Researcher: The target is a SnoaL-like domain protein from Meiothermus.

Target sequence: MPTHTELFQKYLHHYAQKDLEAIAAMLAEEVHLRDWNISVRGKAEALRETARNFAEADSLEIRVLELYESANAVAAEVHIIVNDTIELYGVDVVAFDAQGQITAIRSYKGRGD

Starting minibinder: EEEMSEEEEEEEEERLLRELMAVLEEMREENGGEKGPSESFKEMSIELIIALGTPEGRAKVREFIAEYRASQ

Co-folded model of the target and the binder:
């Protein structure tokens, strides 16, 4: 079984590629997706919010600055570049169940540096 | 026209999501799935998944699924 760090990196790769089918395969049915604007529960709602983000972005680049792994979750400091101009600095936390499916994605936005 | 409760809409979205994802996976395999999805395929997937959030969009997704299945 892949490590949680490997699964986290895989999720970020699919996100940057806007690959919704690949992301869907990683989500548990009862996933919780929250950020500073929304909090939704359920795979359908989570994919819909993700799809909206993809529709609004021409390009996405996600860089992991630091990564911290626990028994059932990964937290990473991230630098996200949208459309080559908008830069976000924050923390993404992704939690996993025993089967390695994502049960939560929690994003926290920083001051922008 | 008939309106669904919030709970009924959520259940319908989940059912349609599972069917839609199965169809998209089959289409991806037919379109050379080993190479990864094309940009147009990803745009279609985005539009279809967004559509699940409204009754009108769900009707369009049902039609899409039905048309694909009939062509098999």
């Amino acid at each position: 079984m892949p490590t949680h760090t490997e699964l986290f990196q895989k999720y970020l790769h699919h996100y940057a590629q806007k690959d919704l089918e690949a992301i869907a395969a990683m989500l548990a049915e009862e996933v919780h997706l929250r950020d500073w604007n929304i909090s939704v529960r359920g795979k359908a709602e989570a994919l819909r919010e993700t799809a909206r983000n993809f529709a609004e972005a021409d390009s996405l680049e996600i860089r992991v600055l630091e990564l911290y792994e626990s028994a059932n979750a990964v937290a990473a400091e991230v630098h996200i570049i949208v459309n080559d101009t908008i830069e976000l600095y924050g923390v993404d936390v992704v939690a996993f169940d025993a089967q390695g499916q994502i049960t939560a994605i929690r994003s926290y936005k920083g001051r922008g540096d | 026209e008939e309106e669904m409760s919030e709970e009924e809409e959520e259940e319908e979205e989940e059912r349609l999501l599972r069917e839609l994802m199965a169809v998209l996976e089959e289409m991806r395999e037919e379109n050379g799935g080993e190479k990864g999805p094309s940009e147009s395929f990803k745009e279609m997937s985005i539009e279809l998944i967004i559509a699940l959030g409204t009754p009108e969009g769900r009707a369009k997704v049902r039609e899409f699924i039905a048309e694909y299945r009939a062509s098999q």

Modeller: All structures and binding effects discussed here are predicted rather than measured.

Researcher: What does Glu10Asp/Glu14Phe/Ile46Asn do to the binder?

Modeller: Computed binding goes down sharply, and the mutant cannot be placed reliably. Binder Ile46, on helix 2, lies against target Leu20, Ala51, Phe54 and Ala55. Short, polar asparagine may suit that hydrophobic patch poorly, though the two helix 1 mutations near target Glu45 could contribute.

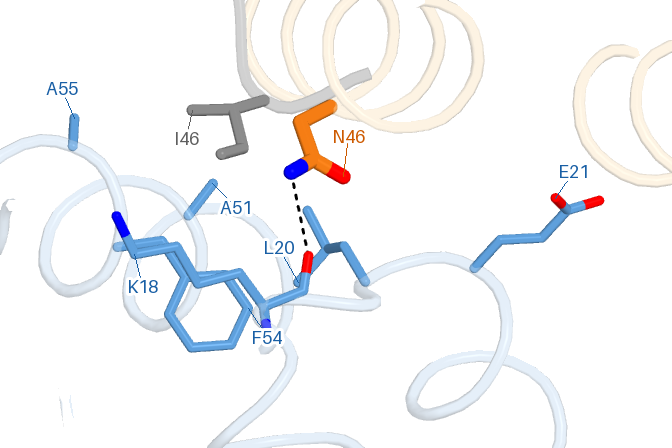
Ile46Asn near target Leu20, Ala51 and Phe54, with the old side chain gray, the new one orange and target residues blue. Dashes in these pictures mark polar contacts in a single prediction; some don't hold up in repeat predictions, and the text doesn't count them.

Researcher: And Pro37Arg/Leu52Gln?

Modeller: It is far less likely to bind, by the model, and has no dependable pose. Binder Pro37 rests on target Asp19, while binder Leu52 has no steady partner. Losing proline may loosen the loop between the helices.

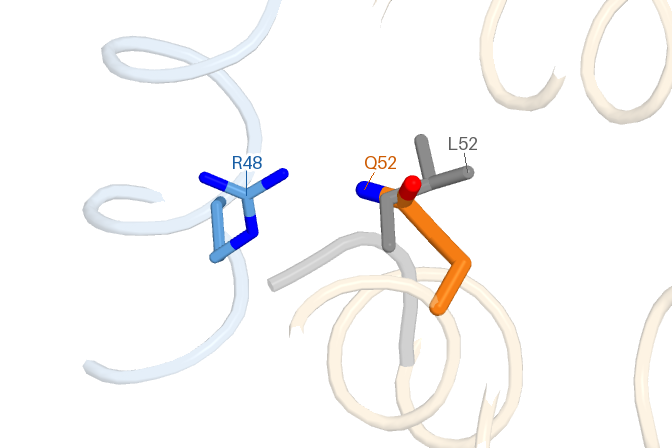
Leu52Gln beside target Arg48.

Researcher: What about Glu13Ile/Ile46Val?

Modeller: That is expected to reduce affinity. Binder position 13 trades its salt bridge with target Arg48 for simple packing. Valine keeps all of isoleucine's partners, so the lost charge pair seems the likelier cause.

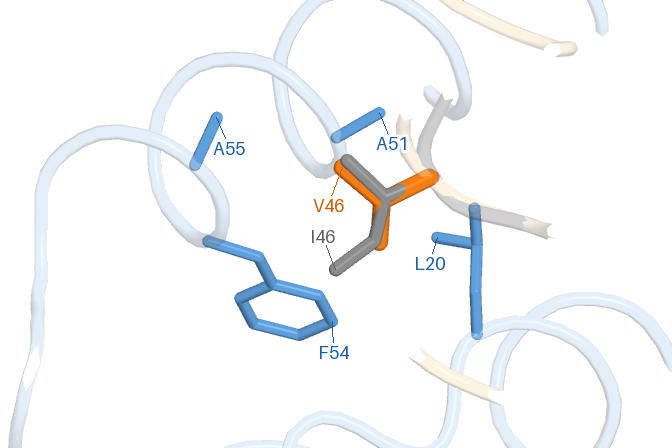
Ile46Val with target Leu20, Ala51, Phe54 and Ala55.

Researcher: How does Glu25Arg/Ile49Val fare?

Modeller: Computed binding goes up, and this becomes the reference, the design later mutants build on. Binder Arg25 reaches target Glu21, where glutamate had no steady contact, and binder Arg28 gains a salt bridge to it. Positive charge plausibly suits this acidic spot. Meanwhile, the smaller Val49 lets go of target Leu47, and binder Ser45 loses its hydrogen bond to target Glu21.

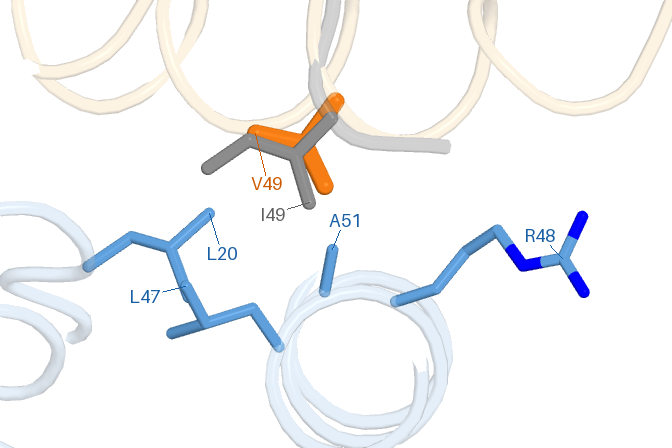
Ile49Val among target Leu20, Leu47, Arg48 and Ala51.

Researcher: And Leu17Val/Ser45Thr?

Modeller: This mutant is more likely to bind, by the model, and takes over as the reference. Binder Thr45 sits against target Leu20, which serine only grazed, perhaps thanks to its extra methyl group. Binder Val17 keeps target Ala44 but gives up Leu47.

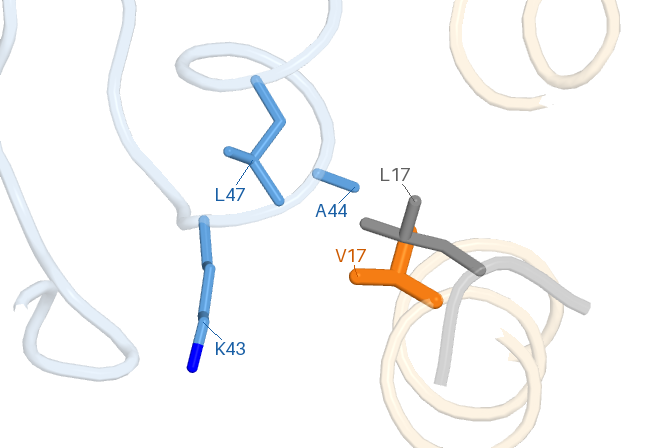
Leu17Val near target Lys43, Ala44 and Leu47.

Researcher: What happens with Glu13Ile/Lys42Arg?

Modeller: Computed binding drops steeply. The binder shifts, putting its Arg42 on target Tyr68. Gone are the salt bridge to target Arg48 and lysine's hydrogen bond to the backbone of target Gln17. Both mutants carrying Glu13Ile suffer, suggesting that the bridge matters.

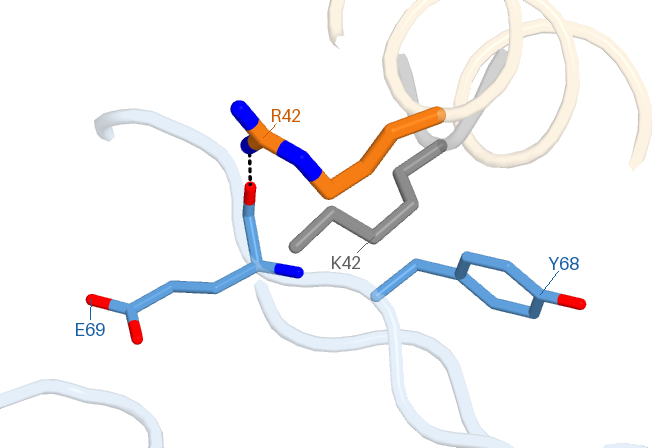
Lys42Arg, with binders superimposed, near target Tyr68 and Glu69.

Researcher: And Val17Leu/Pro37Ala?

Modeller: The pair is expected to reduce affinity greatly. Leucine still meets target Ala44, but alanine hardly reaches target Asp19, and binder Met21 leaves target Glu21. Since earlier references carry Leu17, I suspect the loss of the rigid proline.

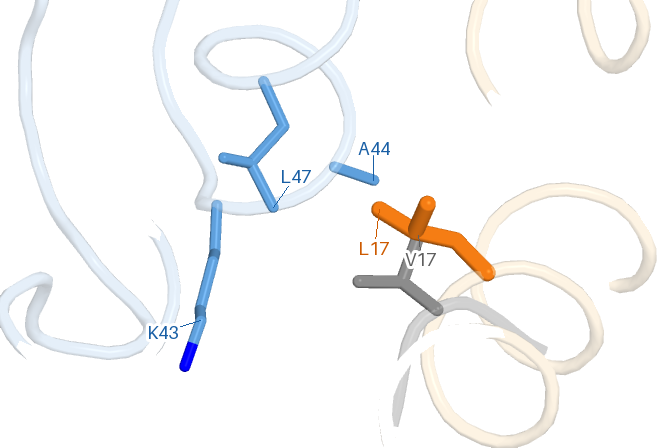
Val17Leu near target Lys43, Ala44 and Leu47.

Researcher: What about Arg25Asp/Ile50Val?

Modeller: Computed binding goes down. Binder Arg25 only brushes target Glu21 in the reference, but aspartate puts a negative charge close to it, probably causing repulsion. Valine retains the contact with target Ala51.

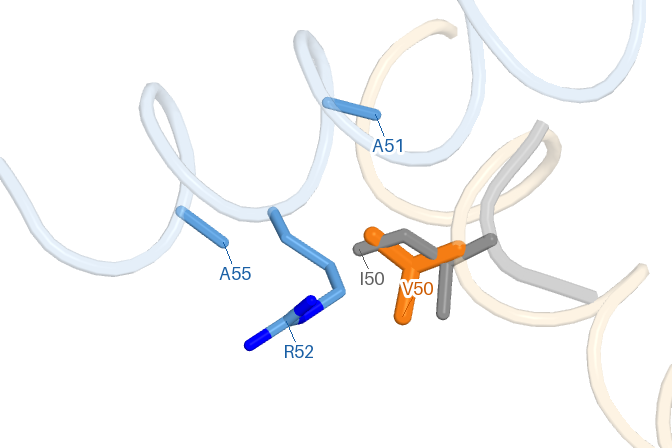
Ile50Val with target Ala51, Arg52 and Ala55.

Researcher: How does Glu13Asp/Leu52Met compare?

Modeller: Computed binding is essentially unchanged, so the reference stays. Aspartate, though shorter, preserves the salt bridge to target Arg48 while sitting near the like charge of target Glu45. Methionine merely skims that arginine.

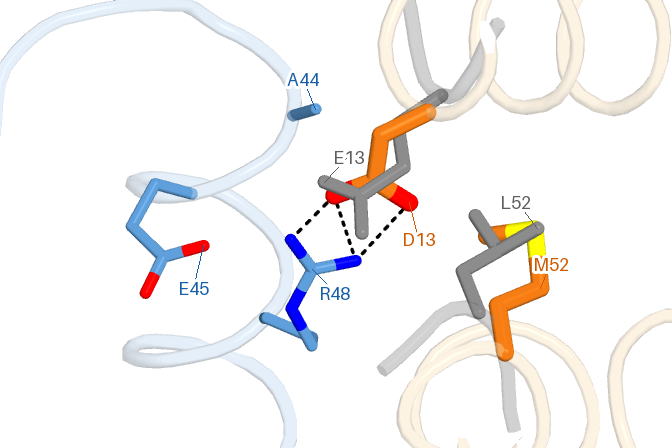
Glu13Asp/Leu52Met with target Ala44, Glu45 and Arg48.

Researcher: And Val17Ile/Ile50Trp?

Modeller: By the model, it is much less likely to bind. These positions leave target Ala44 and Ala51 for another surface, including target Val93 and Tyr108. Tryptophan may be too bulky for the original site, and its new contacts apparently do not compensate.

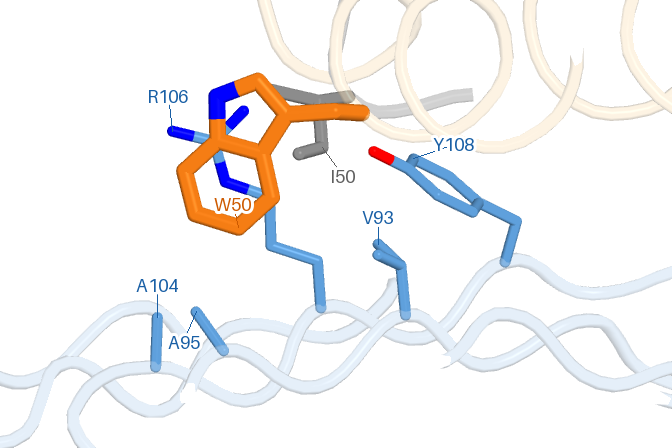
Ile50Trp, with binders superimposed, near target Val93, Arg106 and Tyr108.

Researcher: What does Arg18Lys/Leu24Ile/Arg28Ala do?

Modeller: It is expected to reduce affinity severely, leaving the pose uncertain. In the reference, binder Arg18 pairs with target Glu29, and binder Arg28 with target Asp19 and Glu21. Lysine keeps its charge but alanine cannot form salt bridges, making Arg28Ala the main suspect.

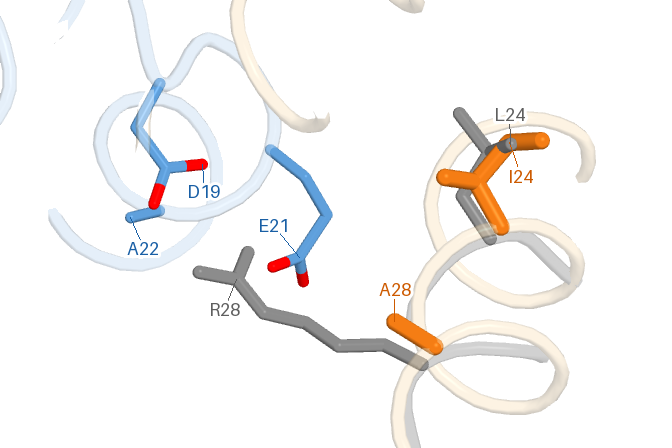
Leu24Ile/Arg28Ala, overlaid on the reference pose, near target Asp19, Glu21 and Ala22.

Researcher: And Glu14Ile/Met21Lys?

Modeller: Computed binding falls a long way, with no trustworthy placement. In the reference, binder Glu14 touches target Ala44, and binder Met21 lies over target Glu21 and Ala24. Burying lysine's charge there could be costly, though neither mutation is isolated.

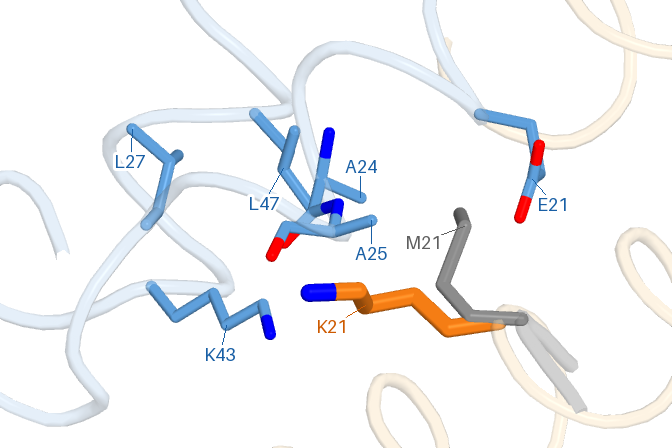
Met21Lys, overlaid on the reference pose, near target Glu21, Ala24 and Lys43.

Researcher: How about Arg18Met/Arg28Leu/Lys42Arg?

Modeller: That mutant is less likely to bind, by the model. Binder Arg42 preserves lysine's contacts, but methionine and leucine offer only packing in place of salt bridges to target Glu29, Asp19 and Glu21. Those acids seem to prefer positive partners.

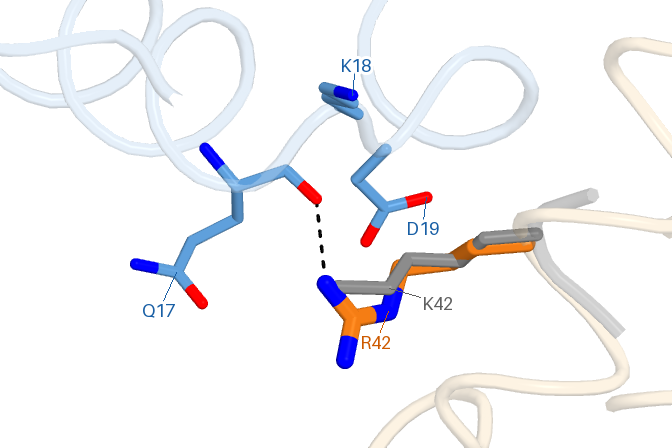
Lys42Arg beside target Gln17, Lys18 and Asp19.

Researcher: And Leu24Thr/Arg25Phe/Ile50Leu?

Modeller: Together they are expected to reduce affinity. Phenylalanine leans on target Glu21, threonine stays marginal, and leucine adds target Arg52, while binder Pro37 loses target Asp19. These mixed changes do not clearly explain the decline.

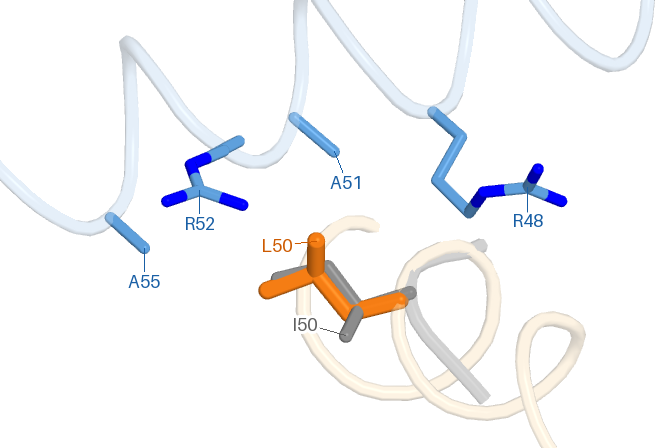
Ile50Leu with target Arg48, Ala51, Arg52 and Ala55.

Researcher: What happens with Met21Leu/Ile46Leu/Val49Tyr?

Modeller: Computed binding goes down. The binder relocates toward target Tyr68, Glu77 and Val91. In the reference, its Val49 nestles among target Leu20, Leu47, Arg48 and Ala51, where a tyrosine ring may not fit.

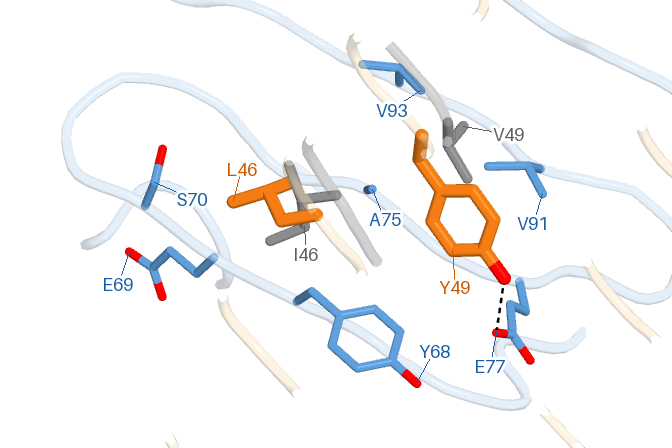
Ile46Leu/Val49Tyr, with binders superimposed, near target Tyr68, Glu77 and Val91.

Researcher: And Leu24Ile/Arg28Val/Ile46Val?

Modeller: The model makes it far less likely to bind. All three positions end up near target Tyr68. Losing binder Arg28's salt bridges may release the original pose, perhaps helped by a smaller side chain against target Ala51 and Phe54.

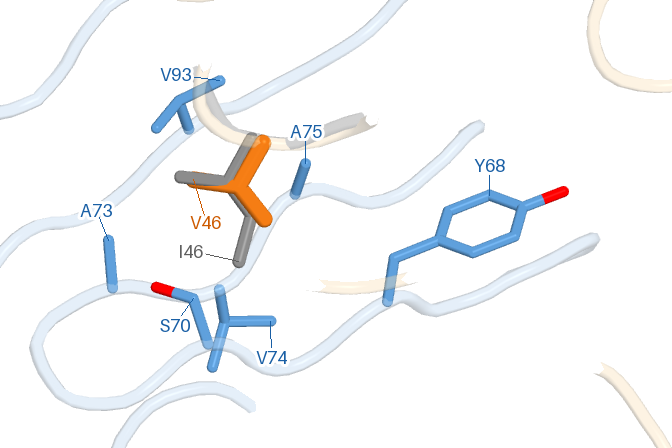
Ile46Val, with binders superimposed, near target Tyr68 and Ser70.

Researcher: What about Glu10Lys/Glu30Gln/Ile50Leu?

Modeller: This is expected to enhance affinity and becomes the reference. Binder Lys10 turns a like-charge encounter with target Glu45 into a salt bridge. Leucine keeps target Ala51 and adds Arg52, while glutamine has no steady partner. Ile50Leu also appears in a losing mutant, so the charge reversal is the likelier contributor, though it is not isolated.

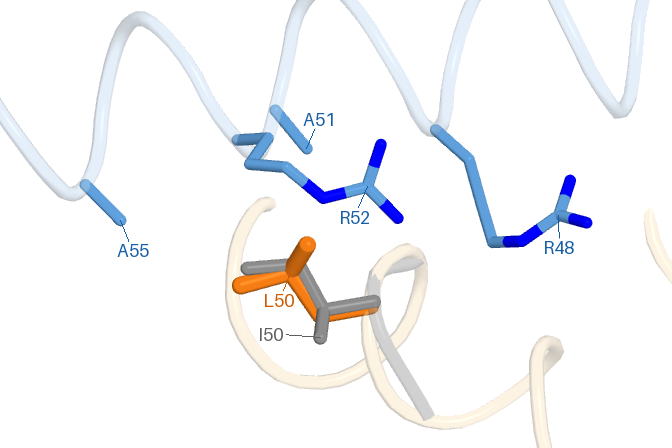
Ile50Leu beside target Arg48, Ala51, Arg52 and Ala55.

Researcher: And Glu39Lys/Ile46Gln/Glu47Arg?

Modeller: Computed binding holds about level, and the reference stands. Binder positions 39 and 47 make no lasting contact. Glutamine keeps target Phe54 and exchanges Ala51 for Leu20. Its extra length may let it pack better than asparagine, so polarity alone seems tolerable here.

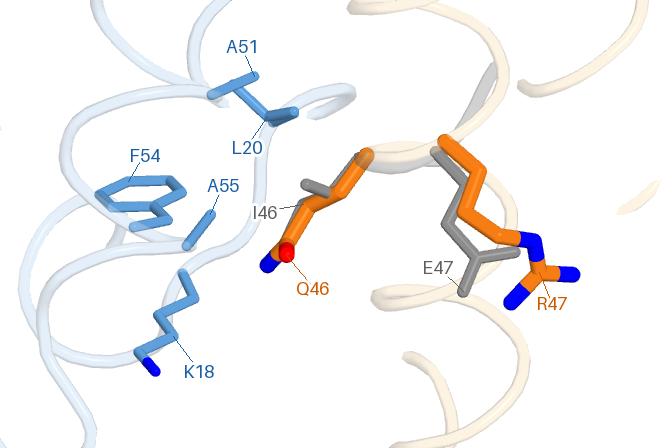
Ile46Gln/Glu47Arg near target Leu20, Ala51 and Phe54.

Researcher: Which design comes out best?

Modeller: The one carrying Glu10Lys/Leu17Val/Glu25Arg/Glu30Gln/Ser45Thr/Ile49Val/Ile50Leu. It is far more likely to bind than the start, by the model, and its interface is confidently predicted.

Final sequence: EEEMSEEEEKEEEERLVRELMAVLREMREQNGGEKGPSESFKEMTIELVLALGTPEGRAKVREFIAEYRASQ

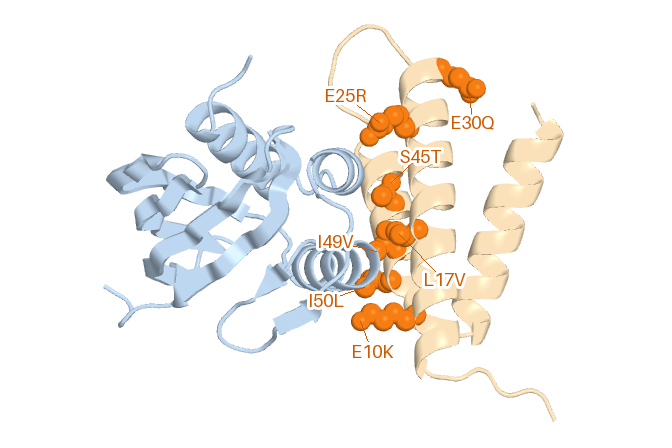
The final complex, with the target pale blue, the binder pale orange and side chains that differ from the start as orange spheres.

Researcher: So what does this target want from a binder?

Modeller: The predictions favor compact packing surrounded by complementary charges. On binder helix 1, that means Lys10 for target Glu45, Arg18 for target Glu29, Arg25 and Arg28 for the target's Asp19 and Glu21 patch, and an acid at position 13 for target Arg48. Binder Val17 and Met21 cover target Ala44 and Ala24.

On helix 2, they favor modestly sized Thr45, Ile46, Val49 and Leu50 over the target surface around Leu20, Ala51 and Phe54, with binder Lys42 holding the backbone of target Gln17. The binder's loop appears to prefer Pro37.

They disfavor large aromatics at binder positions 49 and 50, lysine at 21, acids facing target acids, and removing salt bridges. Every mutant combines mutations, so each of these preferences remains an inference.